# Reading an antibody's interface with TusB

The surface this antibody Fv covers on Photobacterium TusB is a patchwork of helices and loops, with aromatic and aliphatic side chains among acidic and polar ones. All structures and outcomes here are computed rather than measured, reflecting how a predictive model judges each mutant's interface.

Target sequence: MLHTVTRSPFQSHALAQCLQFICAGDEILLLEDAVNVAVSENIYFDLIKNIGVKIYLLEADIIARGLQDKCDKSLDVIDYKGFVFLTEQHAQHMRWA

Starting design: VH: QVQLQESGPGLVKPSETLSLTCTVSGFSINSGDWHWVRQAPGKGLEWLGVIDDSGETAYNTPFTSRLTISVDTSKNQFSLKLSSVTAADTAVYYCARSARGGSVHWGQGTLVTVSS VL: EIVLTQSPDFQSVTPKEKVTITCRASQSVIIYLHWYQQKPDQSPKLLIKHGSTLASGIPSRFSGSGSGTDFTLTINSLEAEDAATYYCQQVYVLPTTFGQGTKLEIK

Co-folded model of the target and the binder:
Amino acid sequence: MLHTVTRSPFQSHALAQCLQFICAGDEILLLEDAVNVAVSENIYFDLIKNIGVKIYLLEADIIARGLQDKCDKSLDVIDYKGFVFLTEQHAQHMRWA
Amino acid sequence: QVQLQESGPGLVKPSETLSLTCTVSGFSINSGDWHWVRQAPGKGLEWLGVIDDSGETAYNTPFTSRLTISVDTSKNQFSLKLSSVTAADTAVYYCARSARGGSVHWGQGTLVTVSS
Amino acid sequence: EIVLTQSPDFQSVTPKEKVTITCRASQSVIIYLHWYQQKPDQSPKLLIKHGSTLASGIPSRFSGSGSGTDFTLTINSLEAEDAATYYCQQVYVLPTTFGQGTKLEIK
Repeated sequence: MLHTVTRSPFQSHALAQCLQFICAGDEILLLEDAVNVAVSENIYFDLIKNIGVKIYLLEADIIARGLQDKCDKSLDVIDYKGFVFLTEQHAQHMRWA
Repeated sequence: QVQLQESGPGLVKPSETLSLTCTVSGFSINSGDWHWVRQAPGKGLEWLGVIDDSGETAYNTPFTSRLTISVDTSKNQFSLKLSSVTAADTAVYYCARSARGGSVHWGQGTLVTVSS
Repeated sequence: EIVLTQSPDFQSVTPKEKVTITCRASQSVIIYLHWYQQKPDQSPKLLIKHGSTLASGIPSRFSGSGSGTDFTLTINSLEAEDAATYYCQQVYVLPTTFGQGTKLEIK
């Protein structure tokens, strides 16, 4: 299953709720304000580091927020082509906001 | 090596605004999440709110209408303003830094007494 | 809001004994729970991060275990300097919350 998260932990419990439902083989795509967890010193970076599934961030949302120089380099940043590919790899999707 | 130091008036009159500053050394204010926590005499710890290095804030529910947390990047400081105080706001106020990897640093705390 | 309930509220203990303090969360916090020690007139001191990781400079007699809703702080051989109040904190969601505290006293 592909999970998409669009809110930061400062805005809602969307990421926390998503993490409760993660199963093996699931993947997470961070969109919109949720990309703020990718800042290397953010306390909620630990949430995405320890969950044991692949996590992707949309490059456009990082650029729109000026986070290019603050984003942790170990994370998988994808462009729009990568976004379309990722959505095609999963039969089921869930959006968390 | 990371040091946080609270400063501000130790006595505040009821209905006025409590204003505190945390001076940070050893880390840039642009690196980490910056918290205010308080502890009333003989009581437990109460989280007030946080500001991150992108300017996002979150406030504990009882304080959403009275609390403002802000950053002064040029002075490497962050601050707390709590409006309309009462005797129930008498506490030791701590500033704290948190960051990834479970990193946490606390200031020494400062007692603020609300009394006429 | 995630409520953390510690047990016991206080405990009087003899040096060199093993001490166990529990923290129960109202819902799962996975591993995102810290333990603190606070002595009178001092700020809290981080002991355990993320359920089981010992913080820098903390003696190995302290350990943490658990995940989900049930967490335990253990002091394997109590020393006199360990008399303090202990707090758990969940760092999983905002608002972050603390347990009510557990006071340890030396007999």

Numbering is sequential along each chain and follows no antibody scheme. Heavy-chain CDR-H2 and light-chain CDR-L3 meet at target Phe10, CDR-H3 follows the target from Ser40 to Asp46, and CDR-L1 reaches target Gln20. Each mutant is built from, and compared with, the best design so far.

## Around target Asp46 and Phe10

What does heavy-chain p.Ala99Trp/p.Gly101Lys do, given that the alanine grazes target Glu41, Ile43 and Asp46 and the glycine backbone hydrogen-bonds to Asp46? The pair is predicted to be very harmful. The antibody cannot be placed reliably, so crowding by tryptophan is only a guess.

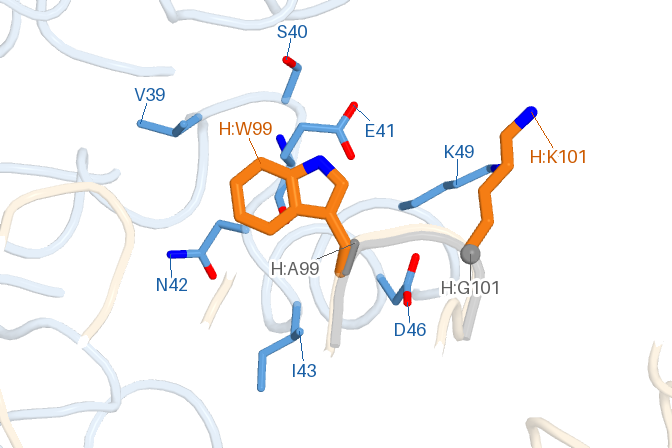
Heavy-chain p.Ala99Trp/p.Gly101Lys is overlaid on the starting pose near target Glu41, Ile43 and Asp46, with old side chains gray, new ones orange and target residues blue. These views use one predicted model apiece and draw its polar contacts as dashes; some don't hold up in repeat predictions, and the text doesn't count them.

Heavy-chain Ser98 brushes target Glu41 and Ile43, while light-chain Leu94 rests against target Phe10 and Tyr44 and bonds through its backbone to His13. How does heavy-chain p.Ser98Phe with light-chain p.Leu94Val fare? It greatly underperforms in silico, leaving no trustworthy structure to show which change matters.

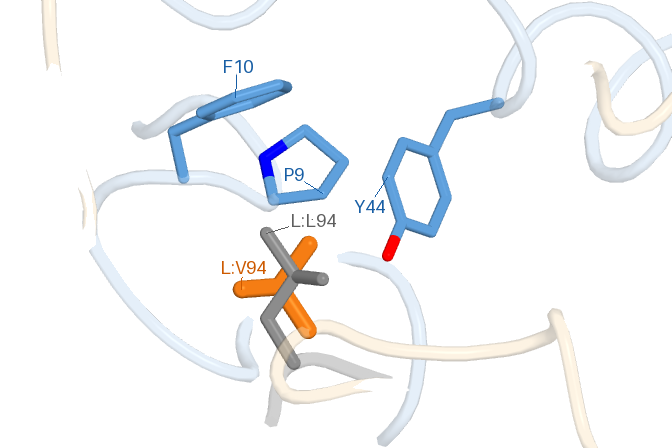
Light-chain p.Leu94Val is overlaid on the starting pose beside target Phe10 and Tyr44.

Heavy-chain Glu56 hydrogen-bonds to target Ser8 and leans on Phe10, and light-chain Ile30 skims target Leu19 and Gln20. What about heavy-chain p.Glu56Thr with light-chain p.Ile30Asn? This is computed to be strongly unfavorable. The modelled complex is too uncertain to supply a reason.

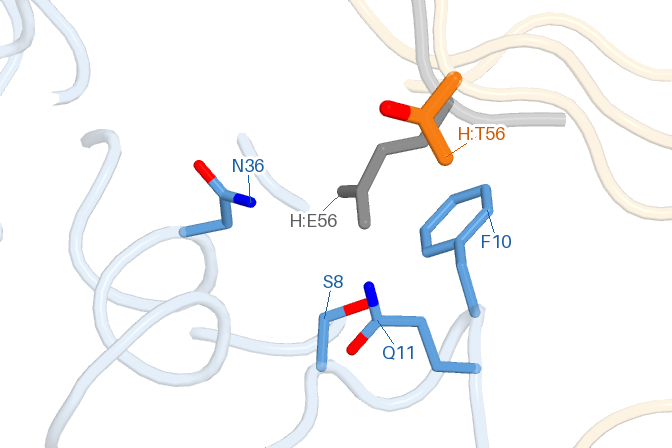
Heavy-chain p.Glu56Thr is overlaid on the starting pose near target Ser8 and Phe10.

## CDR-H2 and its neighbors

Heavy-chain Ser54 has no consistent target contact, so what follows from p.Ser54Leu? The mutant outperforms the starting design in silico and is carried forward. Leucine lies against target Asn36, probably covering surface that serine is too short to reach.

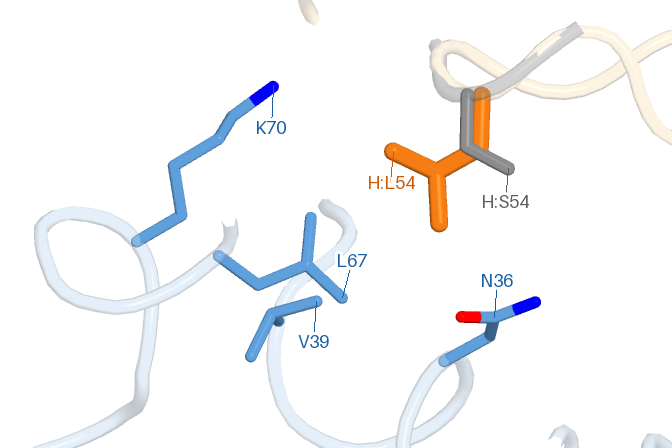
Heavy-chain p.Ser54Leu appears with target Asn36, Val39 and Leu67.

Heavy-chain Asp52 sits against target Phe10, and heavy-chain Gly101 bonds through its backbone to target Asp46. How does p.Asp52Asn/p.Gly101Arg compare? It is predicted to be helpful, and both changes stay. Both contacts persist. A neutral amide may suit the aromatic ring, or added positive charge may suit the acidic surroundings, but neither change is tested alone.

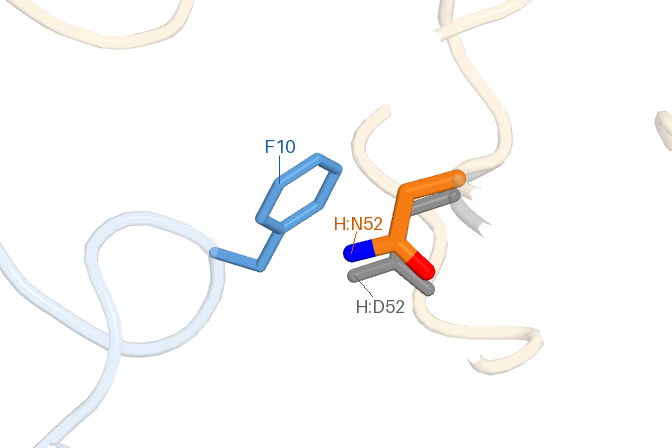
Heavy-chain p.Asp52Asn is shown beside target Phe10.

Heavy-chain Glu56 now hydrogen-bonds to target Ser8 and Asn36 while touching Phe10, and heavy-chain Ala99 grazes target Glu41 through Ile43, plus Asp46. What comes of p.Glu56Leu/p.Ala99Tyr? It underperforms badly in silico. Leucine keeps the Phe10 contact but cannot form the hydrogen bonds, while tyrosine adds bulk with only glancing contact. Either could be responsible.

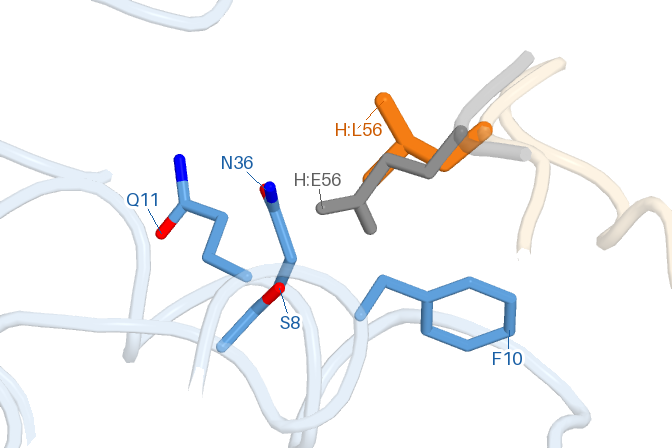
Heavy-chain p.Glu56Leu appears with target Ser8, Phe10 and Asn36.

## Target Phe10 and the Gln20 helix

What happens with heavy-chain p.Val50Ala and light-chain p.Ser28Gly, where the valine presses on target Phe10 and the serine backbone bonds to target Gln20? The pair is predicted to be harmless but no improvement, and is not kept. Glycine preserves the backbone bond. Alanine scarcely reaches Phe10, though heavy-chain Ala58 now meets that ring and may compensate.

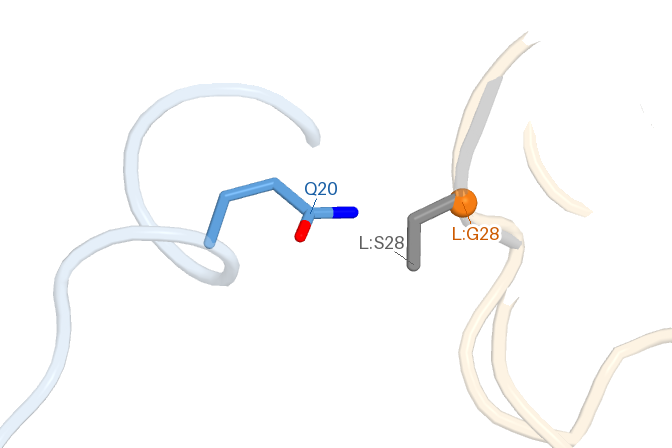
Light-chain p.Ser28Gly is shown beside target Gln20.

Heavy-chain Ala58 only brushes target Phe10 in the best design so far, and light-chain Ile30 rests on target Leu19. Where does heavy-chain p.Ala58Met with light-chain p.Ile30Leu lead? The combination is computed to be favorable and is carried forward. Both new side chains touch the target only lightly, so the benefit may be indirect. Heavy-chain Ser98 now meets target Ile43, heavy-chain Arg100 bonds to the target Ala38 backbone, and light-chain Tyr32 bonds to target Asn50.

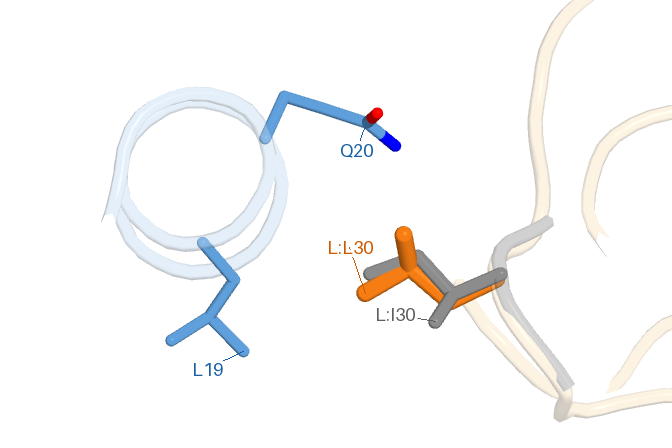
Light-chain p.Ile30Leu appears with target Leu19 and Gln20.

## Along target Asn36 to Asp46

Heavy-chain Glu56 still engages target Ser8, Phe10 and Asn36, and the heavy-chain Gly102 backbone bonds to target Asp46. What does p.Glu56Leu/p.Gly102Arg bring? It is predicted to be severely harmful. No dependable arrangement emerges, though lost glutamate hydrogen bonds and lost glycine flexibility are both plausible causes.

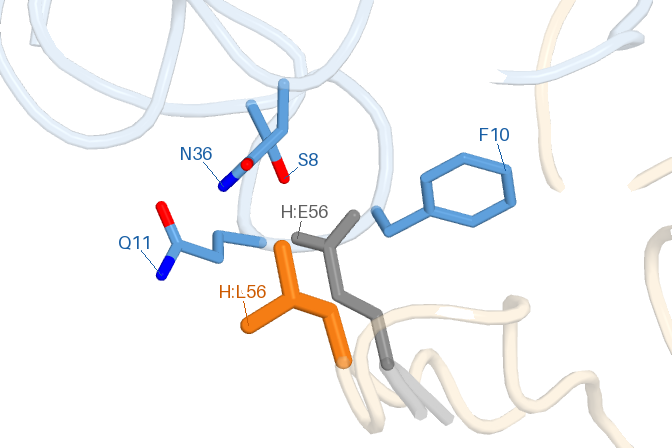
Target Ser8, Phe10 and Asn36 are drawn around heavy-chain p.Glu56Leu.

With heavy-chain Ala99 now nestled against target Glu41, how does p.Ala99Met do? It underperforms in silico. Methionine merely skims the target, and heavy-chain Asp53 and Arg100 each lose a bond to the target backbone, suggesting that the longer side chain unsettles the fit.

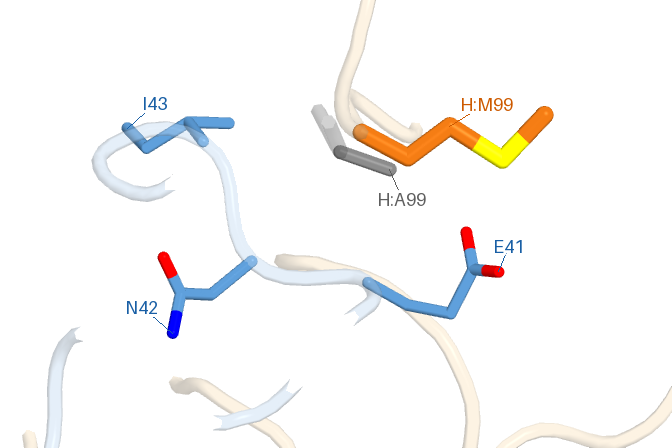
Heavy-chain p.Ala99Met is shown with target Glu41, Asn42 and Ile43.

Heavy-chain Asp33 and Asp53 touch target Asn42 and Ser40 and hydrogen-bond to the backbone of target Ile43 and Glu41, respectively. What is the effect of p.Asp33Leu/p.Asp53Leu? It is computed to be unfavorable. The first leucine contacts target Asn42 and Ile43 and the second Lys70, but this packing apparently cannot replace the hydrogen bonds.

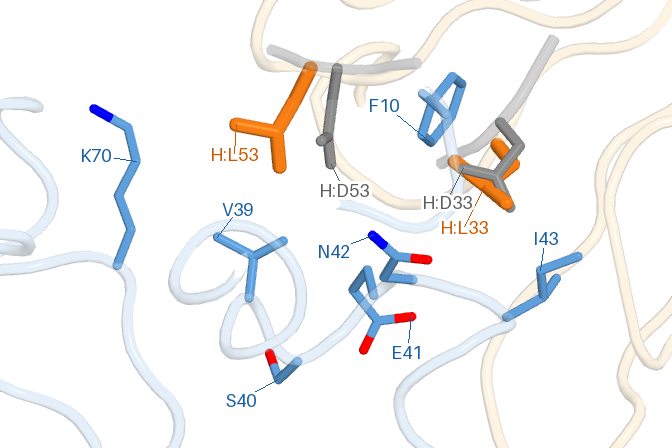
Heavy-chain p.Asp33Leu/p.Asp53Leu appears with target Ser40 through Ile43 and Lys70.

What about heavy-chain p.Leu54His/p.Ala99Ser, where the leucine covers target Asn36 and Ser40 and the alanine meets Glu41? These changes are predicted to be harmful. Histidine retains only Asn36 and serine just grazes Glu41, so both polar replacements may fit less snugly.

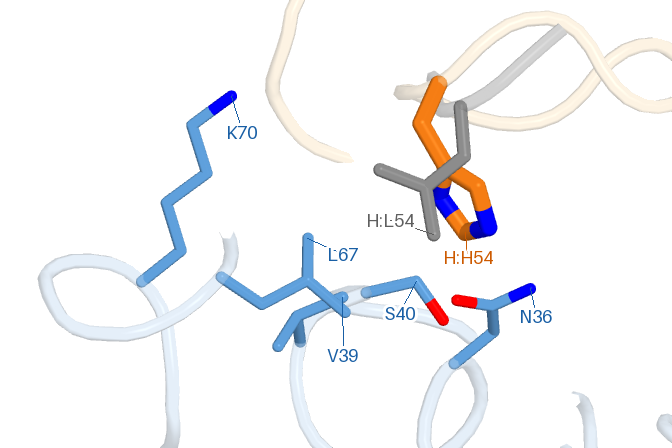
Heavy-chain p.Leu54His is shown near target Asn36 and Ser40.

## CDR-H2 and the light-chain loops

Heavy-chain Asn52 lies against target Phe10, so how does p.Asn52His fare? It underperforms in silico by a wide margin. Histidine still touches the ring, but heavy-chain Asp53 and Leu54 lose their hold on the target's Ser40–Glu41 stretch. Its bulk probably shifts CDR-H2.

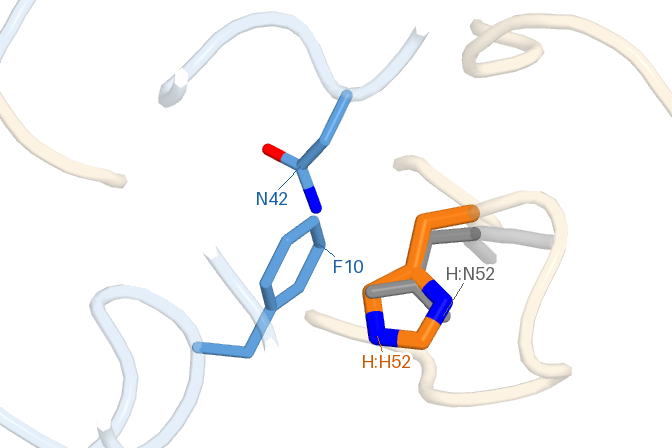
Heavy-chain p.Asn52His appears with target Phe10 and Asn42.

Light-chain Leu30 lightly touches target Leu19 and Gln20. What does p.Leu30Ser do? This change is computed to be strongly unfavorable. Serine makes no lasting contact, and heavy-chain Arg100 loses its bond to target Ala38. These differences hardly explain so large an effect; perhaps a hydrophobic residue supports the shape of CDR-L1.

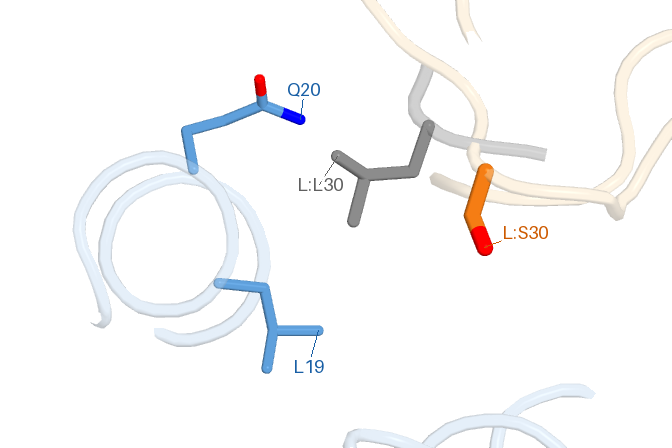
Light-chain p.Leu30Ser is shown with target Leu19 and Gln20.

Heavy-chain Asn52 and light-chain Leu94 share target Phe10, and the leucine also engages target Tyr44 and His13. How does heavy-chain p.Asn52Ile with light-chain p.Leu94Met compare? It is predicted to be very harmful. Both replacements keep those partners, but heavy-chain Val50 leaves Phe10 and heavy-chain Asp53 leaves target Ser40 and Glu41. CDR-H2 may again be displaced, through either change.

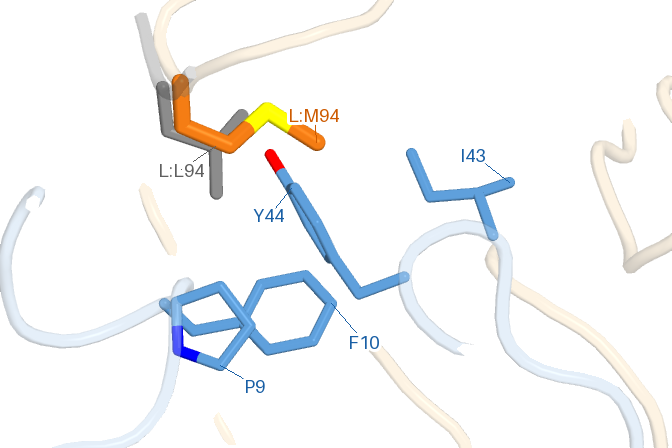
Light-chain p.Leu94Met appears with target Phe10 and Tyr44.

Light-chain Tyr32 rests on target Asp46 and Leu47 and hydrogen-bonds to Asn50 and the Asp46 backbone. What follows from light-chain p.Tyr32Phe/p.Leu94Val, which also alters the leucine against target Phe10 and Tyr44? The mutant underperforms in silico. Phenylalanine keeps the packing but lacks the hydroxyl for those bonds, and valine misses Phe10. Both losses may contribute.

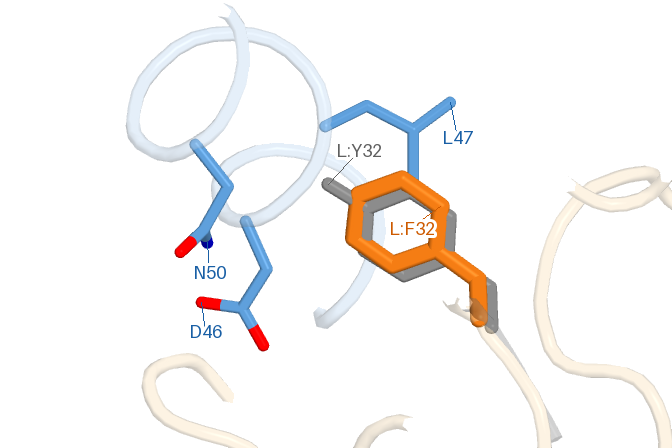
Light-chain p.Tyr32Phe is shown with target Asp46, Leu47 and Asn50.

At heavy-chain Leu54, set against target Asn36 and Ser40, what does p.Leu54Phe offer? It is computed to be unfavorable. The ring touches target Asn36, Val39 and Leu67, but heavy-chain Asp53 lets go of target Ser40 and Glu41. The extra packing seems to come at its neighbor's expense.

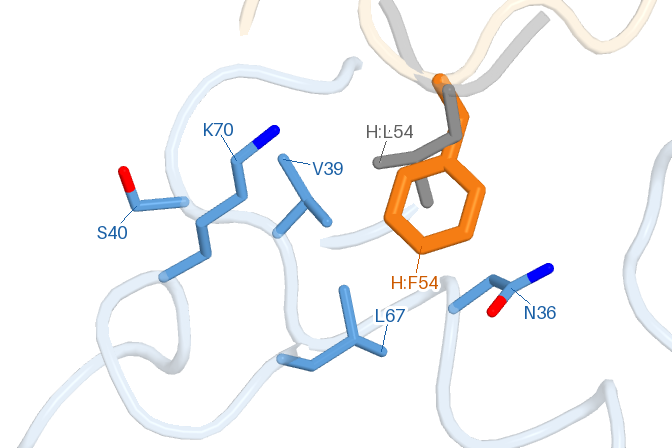
Heavy-chain p.Leu54Phe appears with target Asn36, Val39 and Leu67.

And what of light-chain p.Leu94Val alone, at the leucine contacting target Phe10, His13 and Tyr44? It is predicted to be harmful. Valine holds His13 and Tyr44 but loses Phe10, probably because it is shorter, and heavy-chain Asp53 again parts from target Ser40 and Glu41.

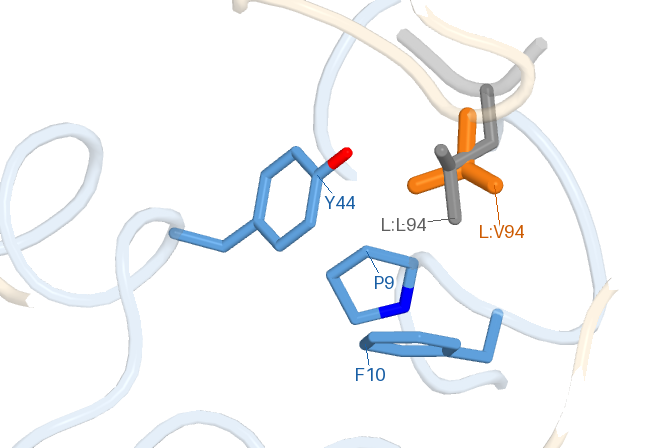
Light-chain p.Leu94Val is shown with target Pro9, Phe10 and Tyr44.

## The whole interface

The best design overall carries heavy-chain p.Asp52Asn/p.Ser54Leu/p.Ala58Met/p.Gly101Arg and light-chain p.Ile30Leu. It far outperforms the starting design in silico, with a confidently predicted interface.

Final sequence: VH: QVQLQESGPGLVKPSETLSLTCTVSGFSINSGDWHWVRQAPGKGLEWLGVINDLGETMYNTPFTSRLTISVDTSKNQFSLKLSSVTAADTAVYYCARSARRGSVHWGQGTLVTVSS VL: EIVLTQSPDFQSVTPKEKVTITCRASQSVLIYLHWYQQKPDQSPKLLIKHGSTLASGIPSRFSGSGSGTDFTLTINSLEAEDAATYYCQQVYVLPTTFGQGTKLEIK

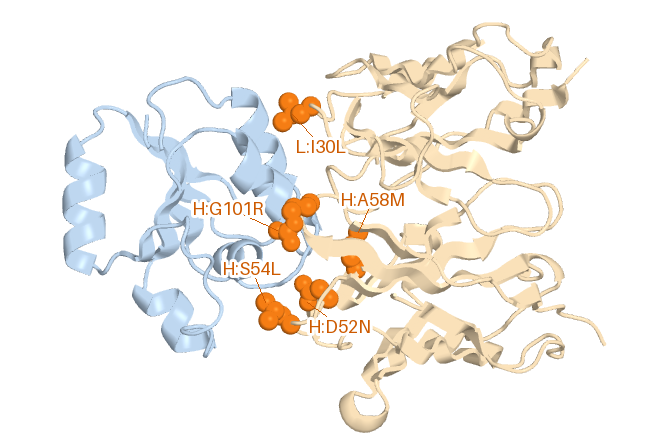
The final complex shows the target in pale blue, the binder in pale orange and side chains that differ from the start as orange spheres.

Around target Phe10, the predictions favor a compact heavy-chain Asn52 and a light-chain Leu94 long enough to span the ring and target Tyr44. They also favor medium-sized aliphatic side chains at heavy-chain 54, against target Asn36 and Ser40, and at light-chain 30, near target Leu19.

The preferred design surrounds this packing with polar contacts. Heavy-chain Asp33 and Asp53 bond to the target backbone, heavy-chain Glu56 bonds to target Ser8 and Asn36, and heavy-chain Arg100 forms salt bridges with target Glu41 and Asp72. Target Asp46 is held by light-chain Tyr32 and His50 and the backbone of heavy-chain 101 and 102.

The predictions discourage enlarging heavy-chain Ala99, placing rings at heavy-chain 52 or 54, and shortening light-chain Leu30 or Leu94. Paired changes also argue against swapping hydrogen-bonding side chains for nonpolar ones. Added packing tends to be favored only when the neighboring bonds to the target backbone survive.